Biochemist: Which surface of the target, a sulfurtransferase from Flavobacteriales, does this nanobody cover?

The target sequence is: MGLLEFIFGVKKRQVERYLKNGAIVLDVRTQRERDNGHIENSIHIPLDVLIHHVDDIKKLKKPIIVCCKSGVRSAKAAKFLVLNNIDAINGGGWITVKNKL

The starting binder is: EVQLVESGGGLVQPGGSLRLSCAASGFTFDINLIIGWVRRAPGKGEELVARLELAFGSTYYADSVKGRFTISADISKNTAYLQMNSLRVEDTAVYYCARLRPAPGNSYIPDIWGQGTLVTVSS

Computed backbone of the complex, before any changes:
């Protein structure tokens, strides 16, 4: 582990950099979870149907910040999107992402 | 209480035009809206006529209506529309609007239905 990585906090600021570059927030939680609270103007595609929307997401031609409740589903979603040549990062929990907006 | 309310149906001659409206109450349209129009003709099952997915600007039209019907939505008015041109007798049906949700298998399922509006095309 590099001391410089810890000092710069690169992972914590990546979301802010993506937001400044016009990234879209993608919420991969269930519909029920979204109904109980969400980020205004985020796109919502539950993780279990995300595979069917890859081409739609590509057409947006924008960076993607993926969020969920705790970060686990959004990590899976971000890796899947990157494998499909979409510029995506794991934003973690949706409340954490909301607080950076 | 969430509702979709259709309007604009009626009697029209073949070749005519109608514009159906679908107004939402109890919830607000946003960028994640997926809205569809389904029709049910006498003695026939349900047919998805058109679907609009706002987030991606994508549309679907049944082959039977392609080129004649146009689906749209106005978020500021909380209303979706179906413009129906060059109407034919076989377009006679009750038209329902529905809010849709994505489902596995590249499909969509309705979670809110309207009550329907009758369109009759006859000379």
């Amino acid at each position: 582990m590099g001391l410089l990585e810890f000092i710069f906090g690169v992972k914590k600021r990546q979301v802010e950099r993506y937001l400044k570059n016009g990234a879209i927030v993608l919420d991969v939680r269930t519909q029920r979870e979204r109904d109980n609270g969400h980020i205004e103007n985020s796109i919502h595609i539950p993780l279990d149907v995300l595979i069917h929307h890859v081409d739609d997401i590509k057409k947006l031609k924008k960076p993607i910040i993926v969020c969920c409740k705790s970060g686990v589903r959004s990590a899976k979603a971000a890796k899947f999107l990157v494998l499909n040549n979409i510029d995506a990062i794991n934003g973690g929990g949706w409340i954490t992402v909301k607080n950076k907006l | 209480e969430v509702q979709l309310v259709e309007s604009g149906g009626g009697l029209v001659q073949p070749g005519g035009s109608l514009r159906l409206s679908c107004a939402a109450s109890g919830f607000t349209f946003d960028i994640n809206l997926i809205i569809g129009w389904v029709r049910r003709a006498p003695g026939k099952g349900e047919e998805l006529v058109a679907r609009l997915e706002l987030a991606f600007g994508s549309t679907y039209y049944a082959d039977s209506v392609k080129g004649r019907f146009t689906i749209s939505a106005d978020i500021s008015k909380n209303t979706a529309y179906l413009q129906m041109n060059s109407l034919r007798v076989e377009d006679t049906a009750v038209y329902y609007c529905a809010r849709l949700r994505p489902a596995p298998g590249n499909s969509y399922i309705p979670d809110i239905w309207g009550q329907g509006t009758l369109v009759t095309v006859s000379s």

Structural biologist: It covers a short strand and the loops and helices around it. All structures and binding outcomes here are computed, not measured. Numbering runs sequentially along each chain, with no antibody scheme.

In the starting binder, our first working design, CDR1 meets target R34 and the stretch from S42 to H44. CDR2 lies over the target's hydrophobic I43, I45, I57 and L60, while CDR3 reaches target Q31, V49 and H52.

Biochemist: Does the binder mutant with N32H, R101K and P102L have better affinity?

Structural biologist: No, predicted affinity drops sharply. Binder N32 starts out hydrogen-bonded to the backbone of target S42 and H44, binder R101 hydrogen-bonds to target Q31, and binder P102 grazes target V49 and H53. The mutant has no reliable placement, and the three effects cannot be separated.

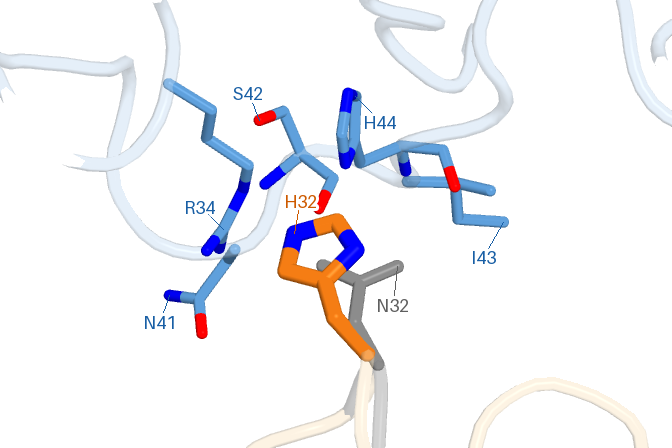
N32H is laid onto the working design's pose, with the old side chain gray, the new one orange, and target residues including S42, I43 and H44 blue. The close-ups each come from a single predicted structure, whose polar contacts are dashed; the discussion ignores those that don't recur across predictions.

Biochemist: What do I31V, N32I and P104Q do to recognition of the target?

Structural biologist: Modelled recognition suffers badly, with no convincing pose. Binder I31 only brushes target S42, while binder P104 rests on target V49. Isoleucine lacks the hydrogen-bonding amide of N32, a plausible cost, though the other replacements may contribute.

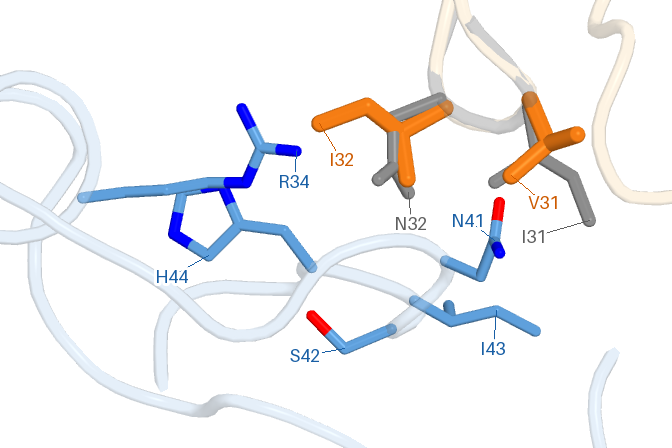
N32I and I31V are overlaid on the working design's pose near target N41, S42, I43 and H44.

Biochemist: Is N32Q alone harmful or helpful?

Structural biologist: Very harmful, the prediction suggests, and the binding geometry becomes uncertain. Besides its hydrogen bonds, binder N32 fits against target I43 and H44. Glutamine keeps the amide but adds a methylene, so I infer that reach matters: the target's backbone can hardly move to meet a longer side chain.

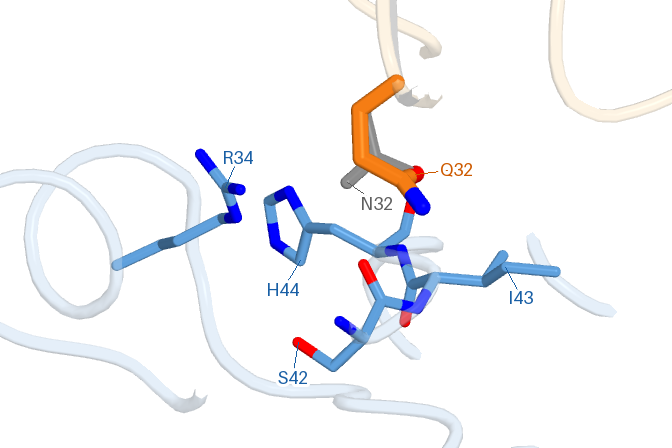
N32Q is superimposed on the working design's pose beside target S42, I43 and H44.

Biochemist: How would binding shift with N32D, L52I and P104E?

Structural biologist: It would be expected to weaken greatly, leaving no dependable pose. Binder L52 has no consistent target contact. Aspartate keeps the size of N32 but loses its side-chain donor, and P104E would bring charge toward the target's nonpolar V49. Either could hurt.

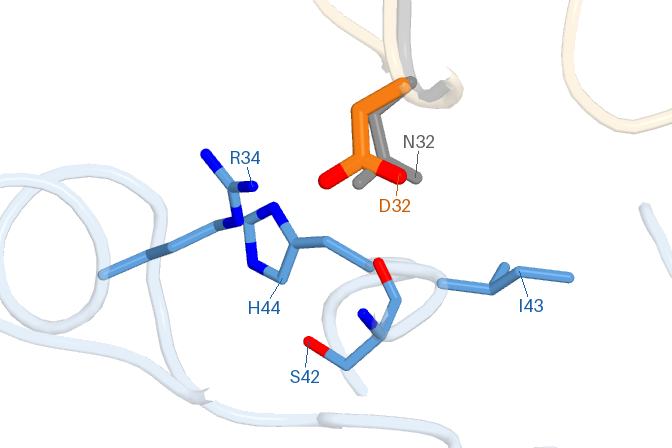
N32D is laid onto the working design's pose near target R34, S42, I43 and H44.

Biochemist: Does binding survive A55L intact?

Structural biologist: Yes, and it is predicted to improve. Both side chains lie against target I43, but leucine probably covers it more fully. Elsewhere, binder R99 gains packing with target Q31 and a salt bridge to target D35, while binder R101 loses its hydrogen bond to Q31 and binder N106 eases off target H52. A55L joins the working design.

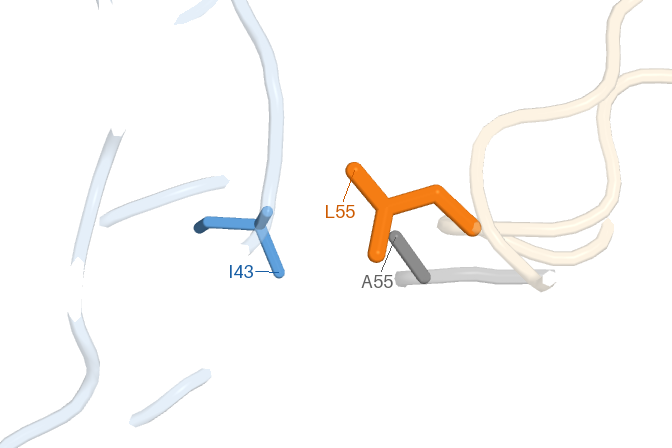
A55L is shown beside target I43.

Biochemist: Does the D30E, F56W and R99S mutant gain or lose affinity against that design?

Structural biologist: It loses much of its predicted affinity and cannot be placed reliably. Binder D30 and R99 form salt bridges with target R34 and D35 respectively, and binder F56 sits against target I45, H53 and D56. All three sites change together, so the cause is unresolved.

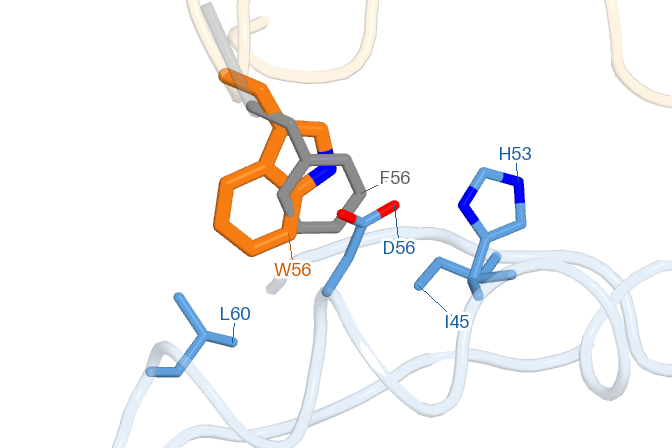
F56W is overlaid on the working design's pose among target I45, H53, D56 and L60.

Biochemist: Does F56R by itself improve affinity?

Structural biologist: No, computed affinity falls steeply, and no clear pose emerges. Arginine could in principle pair with target D56, but it seems a poor substitute for a nonpolar ring against target I45.

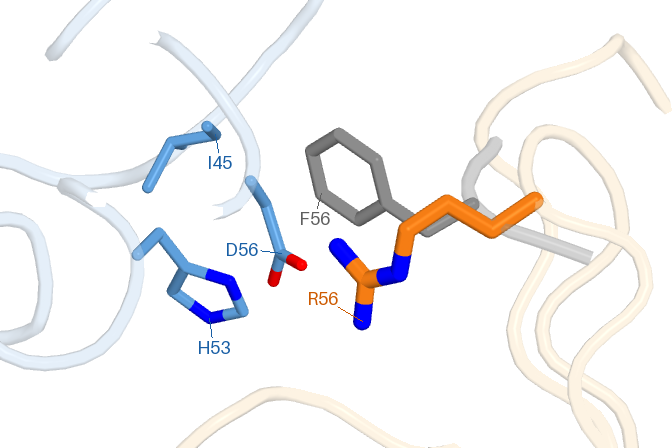
F56R is superimposed on the working design's pose beside target I45, H53 and D56.

Biochemist: How do S58T, P102L and G105K affect recognition?

Structural biologist: Predicted recognition looks essentially the same. Binder position 58 has no lasting contact either way, and L102 keeps target V49 while adding H53. Binder K105 retains glycine's backbone hydrogen bond to target H52, which may explain why a long side chain is tolerated. The working design stays unchanged.

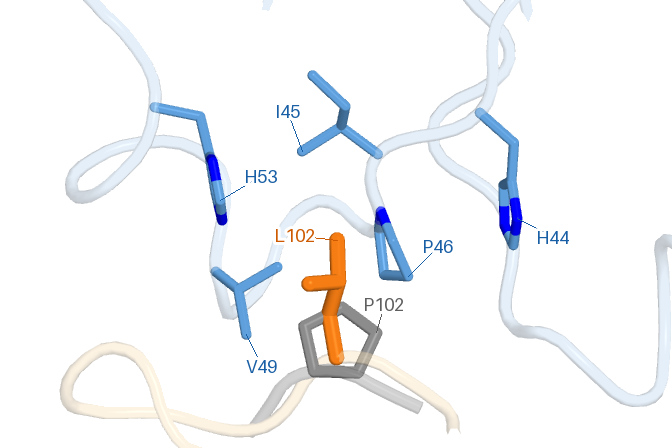
P102L is shown with target I45, P46, V49 and H53.

Biochemist: Is E53S harmful or helpful?

Structural biologist: Strongly harmful, by the prediction. Binder E53 only skims target H53, yet the serine mutant has no trustworthy pose. The contacts do not explain this.

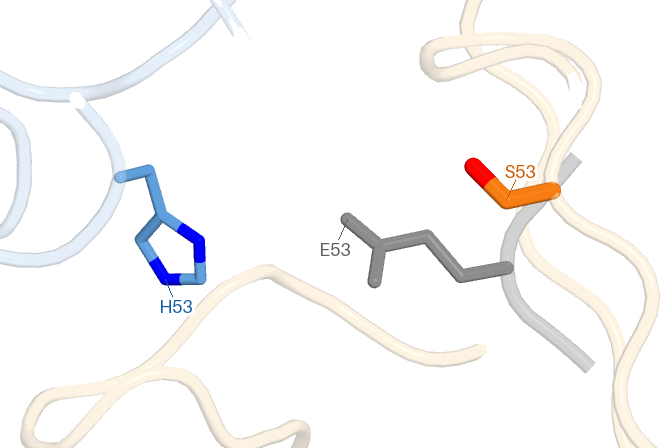
E53S appears beside target H53.

Biochemist: How would binding shift if the binder took on A103G, P104A and N106G?

Structural biologist: It is predicted to weaken severely, with no settled placement. Binder P104 leans on target V49, while binder A103 and N106 touch the V49 and H52 area only lightly. Removing a proline and adding two glycines may leave CDR3 too flexible.

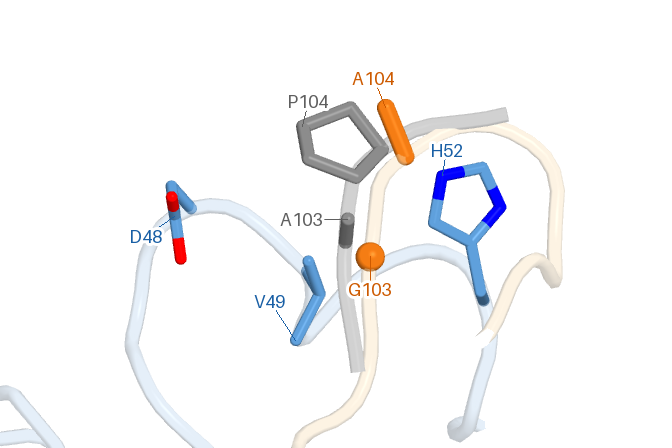
P104A and A103G are shown near target D48, V49 and H52.

Biochemist: Does binding survive D30E alone?

Structural biologist: No, modelled binding weakens drastically and the pose becomes uncertain. Glutamate keeps the charge that binder D30 offers target R34, so its extra length presumably disturbs the salt bridge or the shape of CDR1.

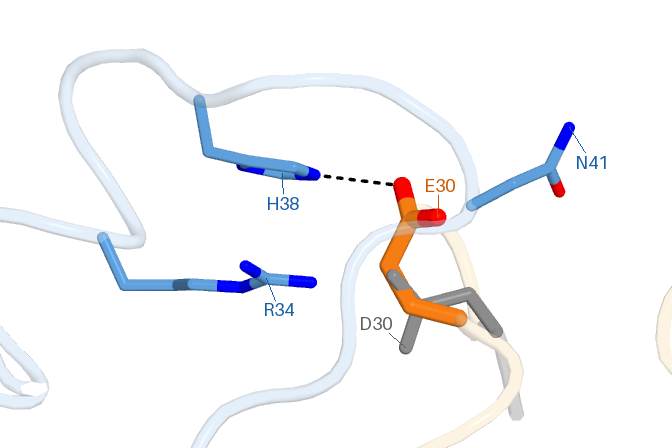
D30E appears with target R34, H38 and N41.

Biochemist: Is affinity gained or lost with N32Y, R99Y and P102V?

Structural biologist: A great deal is lost in the prediction, along with any credible pose. Tyrosine may crowd the target strand where binder N32 fits, and it cannot reproduce the salt bridge from binder R99 to target D35. Valine's effect beside target V49 cannot be separated out.

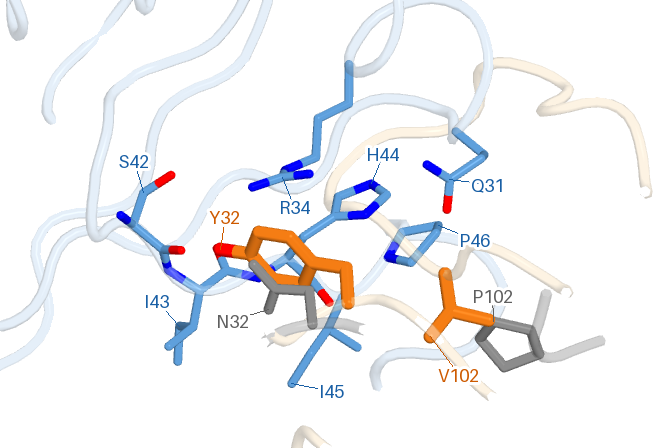
N32Y and P102V are laid onto the working design's pose near target S42 through P46.

Biochemist: Do E53A, P102L and P104G improve affinity?

Structural biologist: No, predicted affinity drops heavily, although a pose remains. Binder A53 has no steady partner, L102 lies against target V49 and H53, and binder G104 merely grazes target V49 and H52. Since P102L is tolerated in an earlier mutant, suspicion falls on losing the glutamate or the packing of P104 against V49.

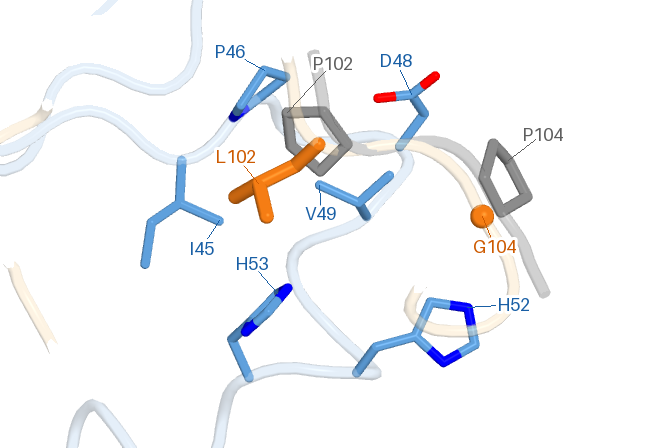
P102L and P104G are shown with target V49, H52 and H53.

Biochemist: What happens to recognition with F56G, P104W and G105M?

Structural biologist: Computed recognition suffers greatly, with no reliable pose. Glycine removes the ring that covers target I45, while the two CDR3 replacements add bulk near target V49 and H52. A gap, crowding or both could be responsible.

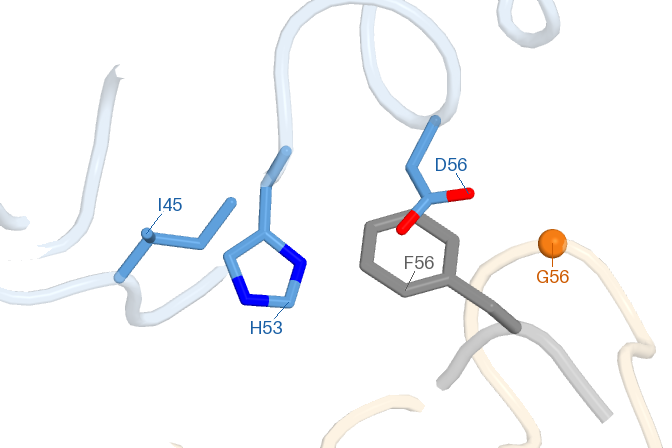
F56G appears beside target I45, H53 and D56.

Biochemist: Are L55A, P104A and N106G harmful or helpful together?

Structural biologist: Harmful, according to the prediction. Binder A55 still meets target I43, but binder A104 scarcely reaches target V49, and position 106 still only brushes target H52. Binder R99 loses target Q31 and D35, and binder E53 sits near the like-charged target D56. New packing of binder I31 and F56, on target N41 and I43 respectively, apparently fails to compensate.

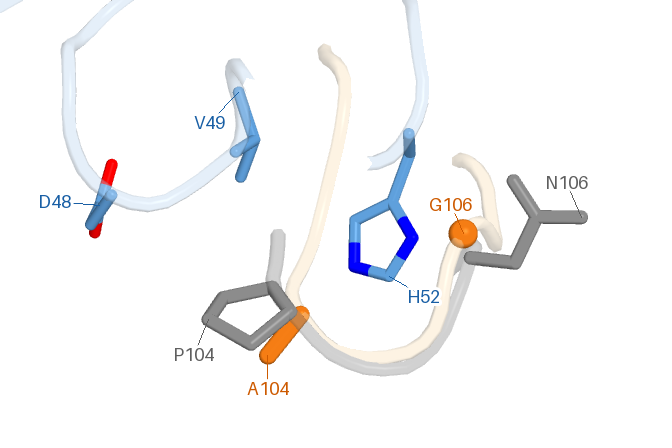
P104A and N106G are shown near target D48, V49 and H52.

Biochemist: How would binding respond to L55F, F56W and R99Q?

Structural biologist: It would be expected to weaken markedly, with no secure placement. Two enlarged neighbours may not fit over target I43 and I45, and glutamine lacks the charge that binder R99 presents to target D35.

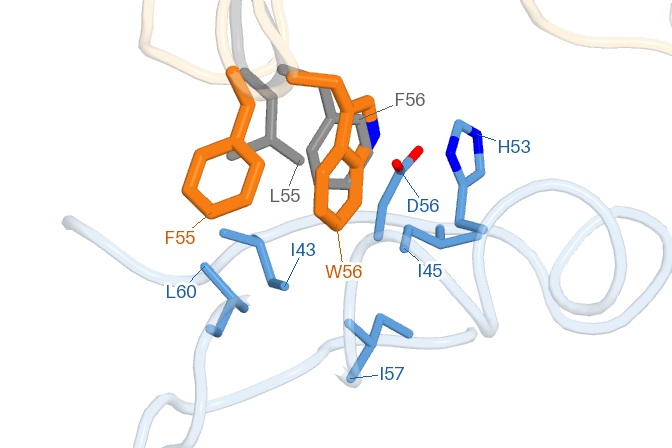
F56W and L55F appear among target I43, I45, I57 and L60.

Biochemist: Does binding survive P102Y intact?

Structural biologist: Yes, and modelled binding improves. Binder P102 rests only on target V49, whereas tyrosine spans target I45, V49 and H53. That broader coverage seems to outweigh binder P104 losing its packing against V49. P102Y enters the working design.

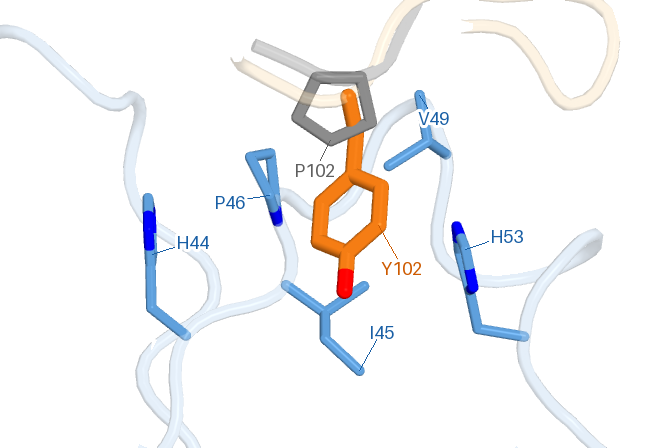
P102Y is shown with target I45, V49 and H53.

Biochemist: Does the E53Y, Y102P and N106G mutant gain or lose affinity against that design?

Structural biologist: It gains predicted affinity and becomes the working design. Binder Y53 settles against target H53, where glutamate has no steady contact. Binder P102 again covers only target V49, and position 106 trades packing on target H52 for a backbone hydrogen bond to it.

Binder F56 gains target H53 and I57, and binder R101 recovers its hydrogen bond to target Q31. The salt bridges of binder D30 and R99 disappear, as does R99's packing on Q31. A neutral ring may suit the neighbourhood of target D56 better than an acid, but no single replacement can take the credit.

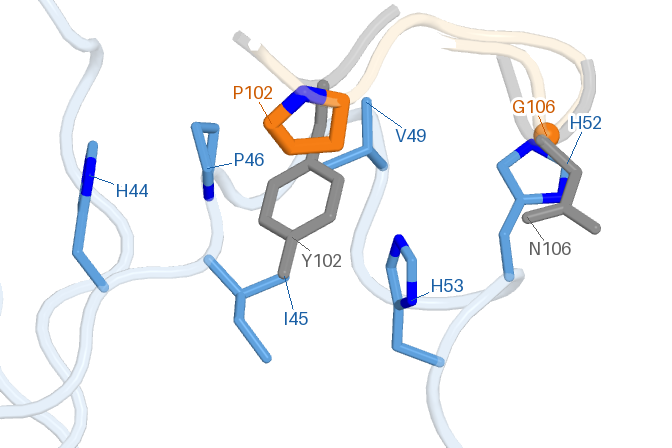
Y102P and N106G appear with target I45, V49, H52 and H53.

Biochemist: Which design ranks highest overall?

Structural biologist: The one carrying E53Y, A55L and N106G, which is predicted to bind far better than the start and has a confidently modelled interface.

Its sequence is: EVQLVESGGGLVQPGGSLRLSCAASGFTFDINLIIGWVRRAPGKGEELVARLYLLFGSTYYADSVKGRFTISADISKNTAYLQMNSLRVEDTAVYYCARLRPAPGGSYIPDIWGQGTLVTVSS

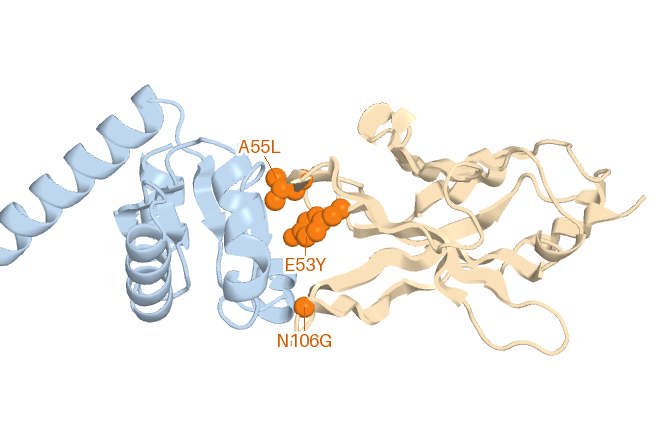
The whole final complex shows the target pale blue and the binder pale orange, with side chains that differ from the start as orange spheres.

Biochemist: What does this target want from a binder?

Structural biologist: The predictions favor asparagine at binder position 32, bonding to the backbone of target S42 and H44. In CDR2 they favor nonpolar and aromatic cover: L55 on target I43, Y53 on target H53, and F56 across target I45, H53, D56, I57 and L60. In CDR3, R101 hydrogen-bonds to target Q31, P102 and P104 rest on target V49, and G105 and G106 make backbone hydrogen bonds to target H52. Tyrosine is also favored at 102, though untested alongside Y53.

They disfavor lengthening binder N32 or D30, arginine at 56 and serine at 53. Every mutant replacing P104 also fares worse, though always with other replacements present. Salt bridges appear dispensable when close packing and backbone hydrogen bonds are in place.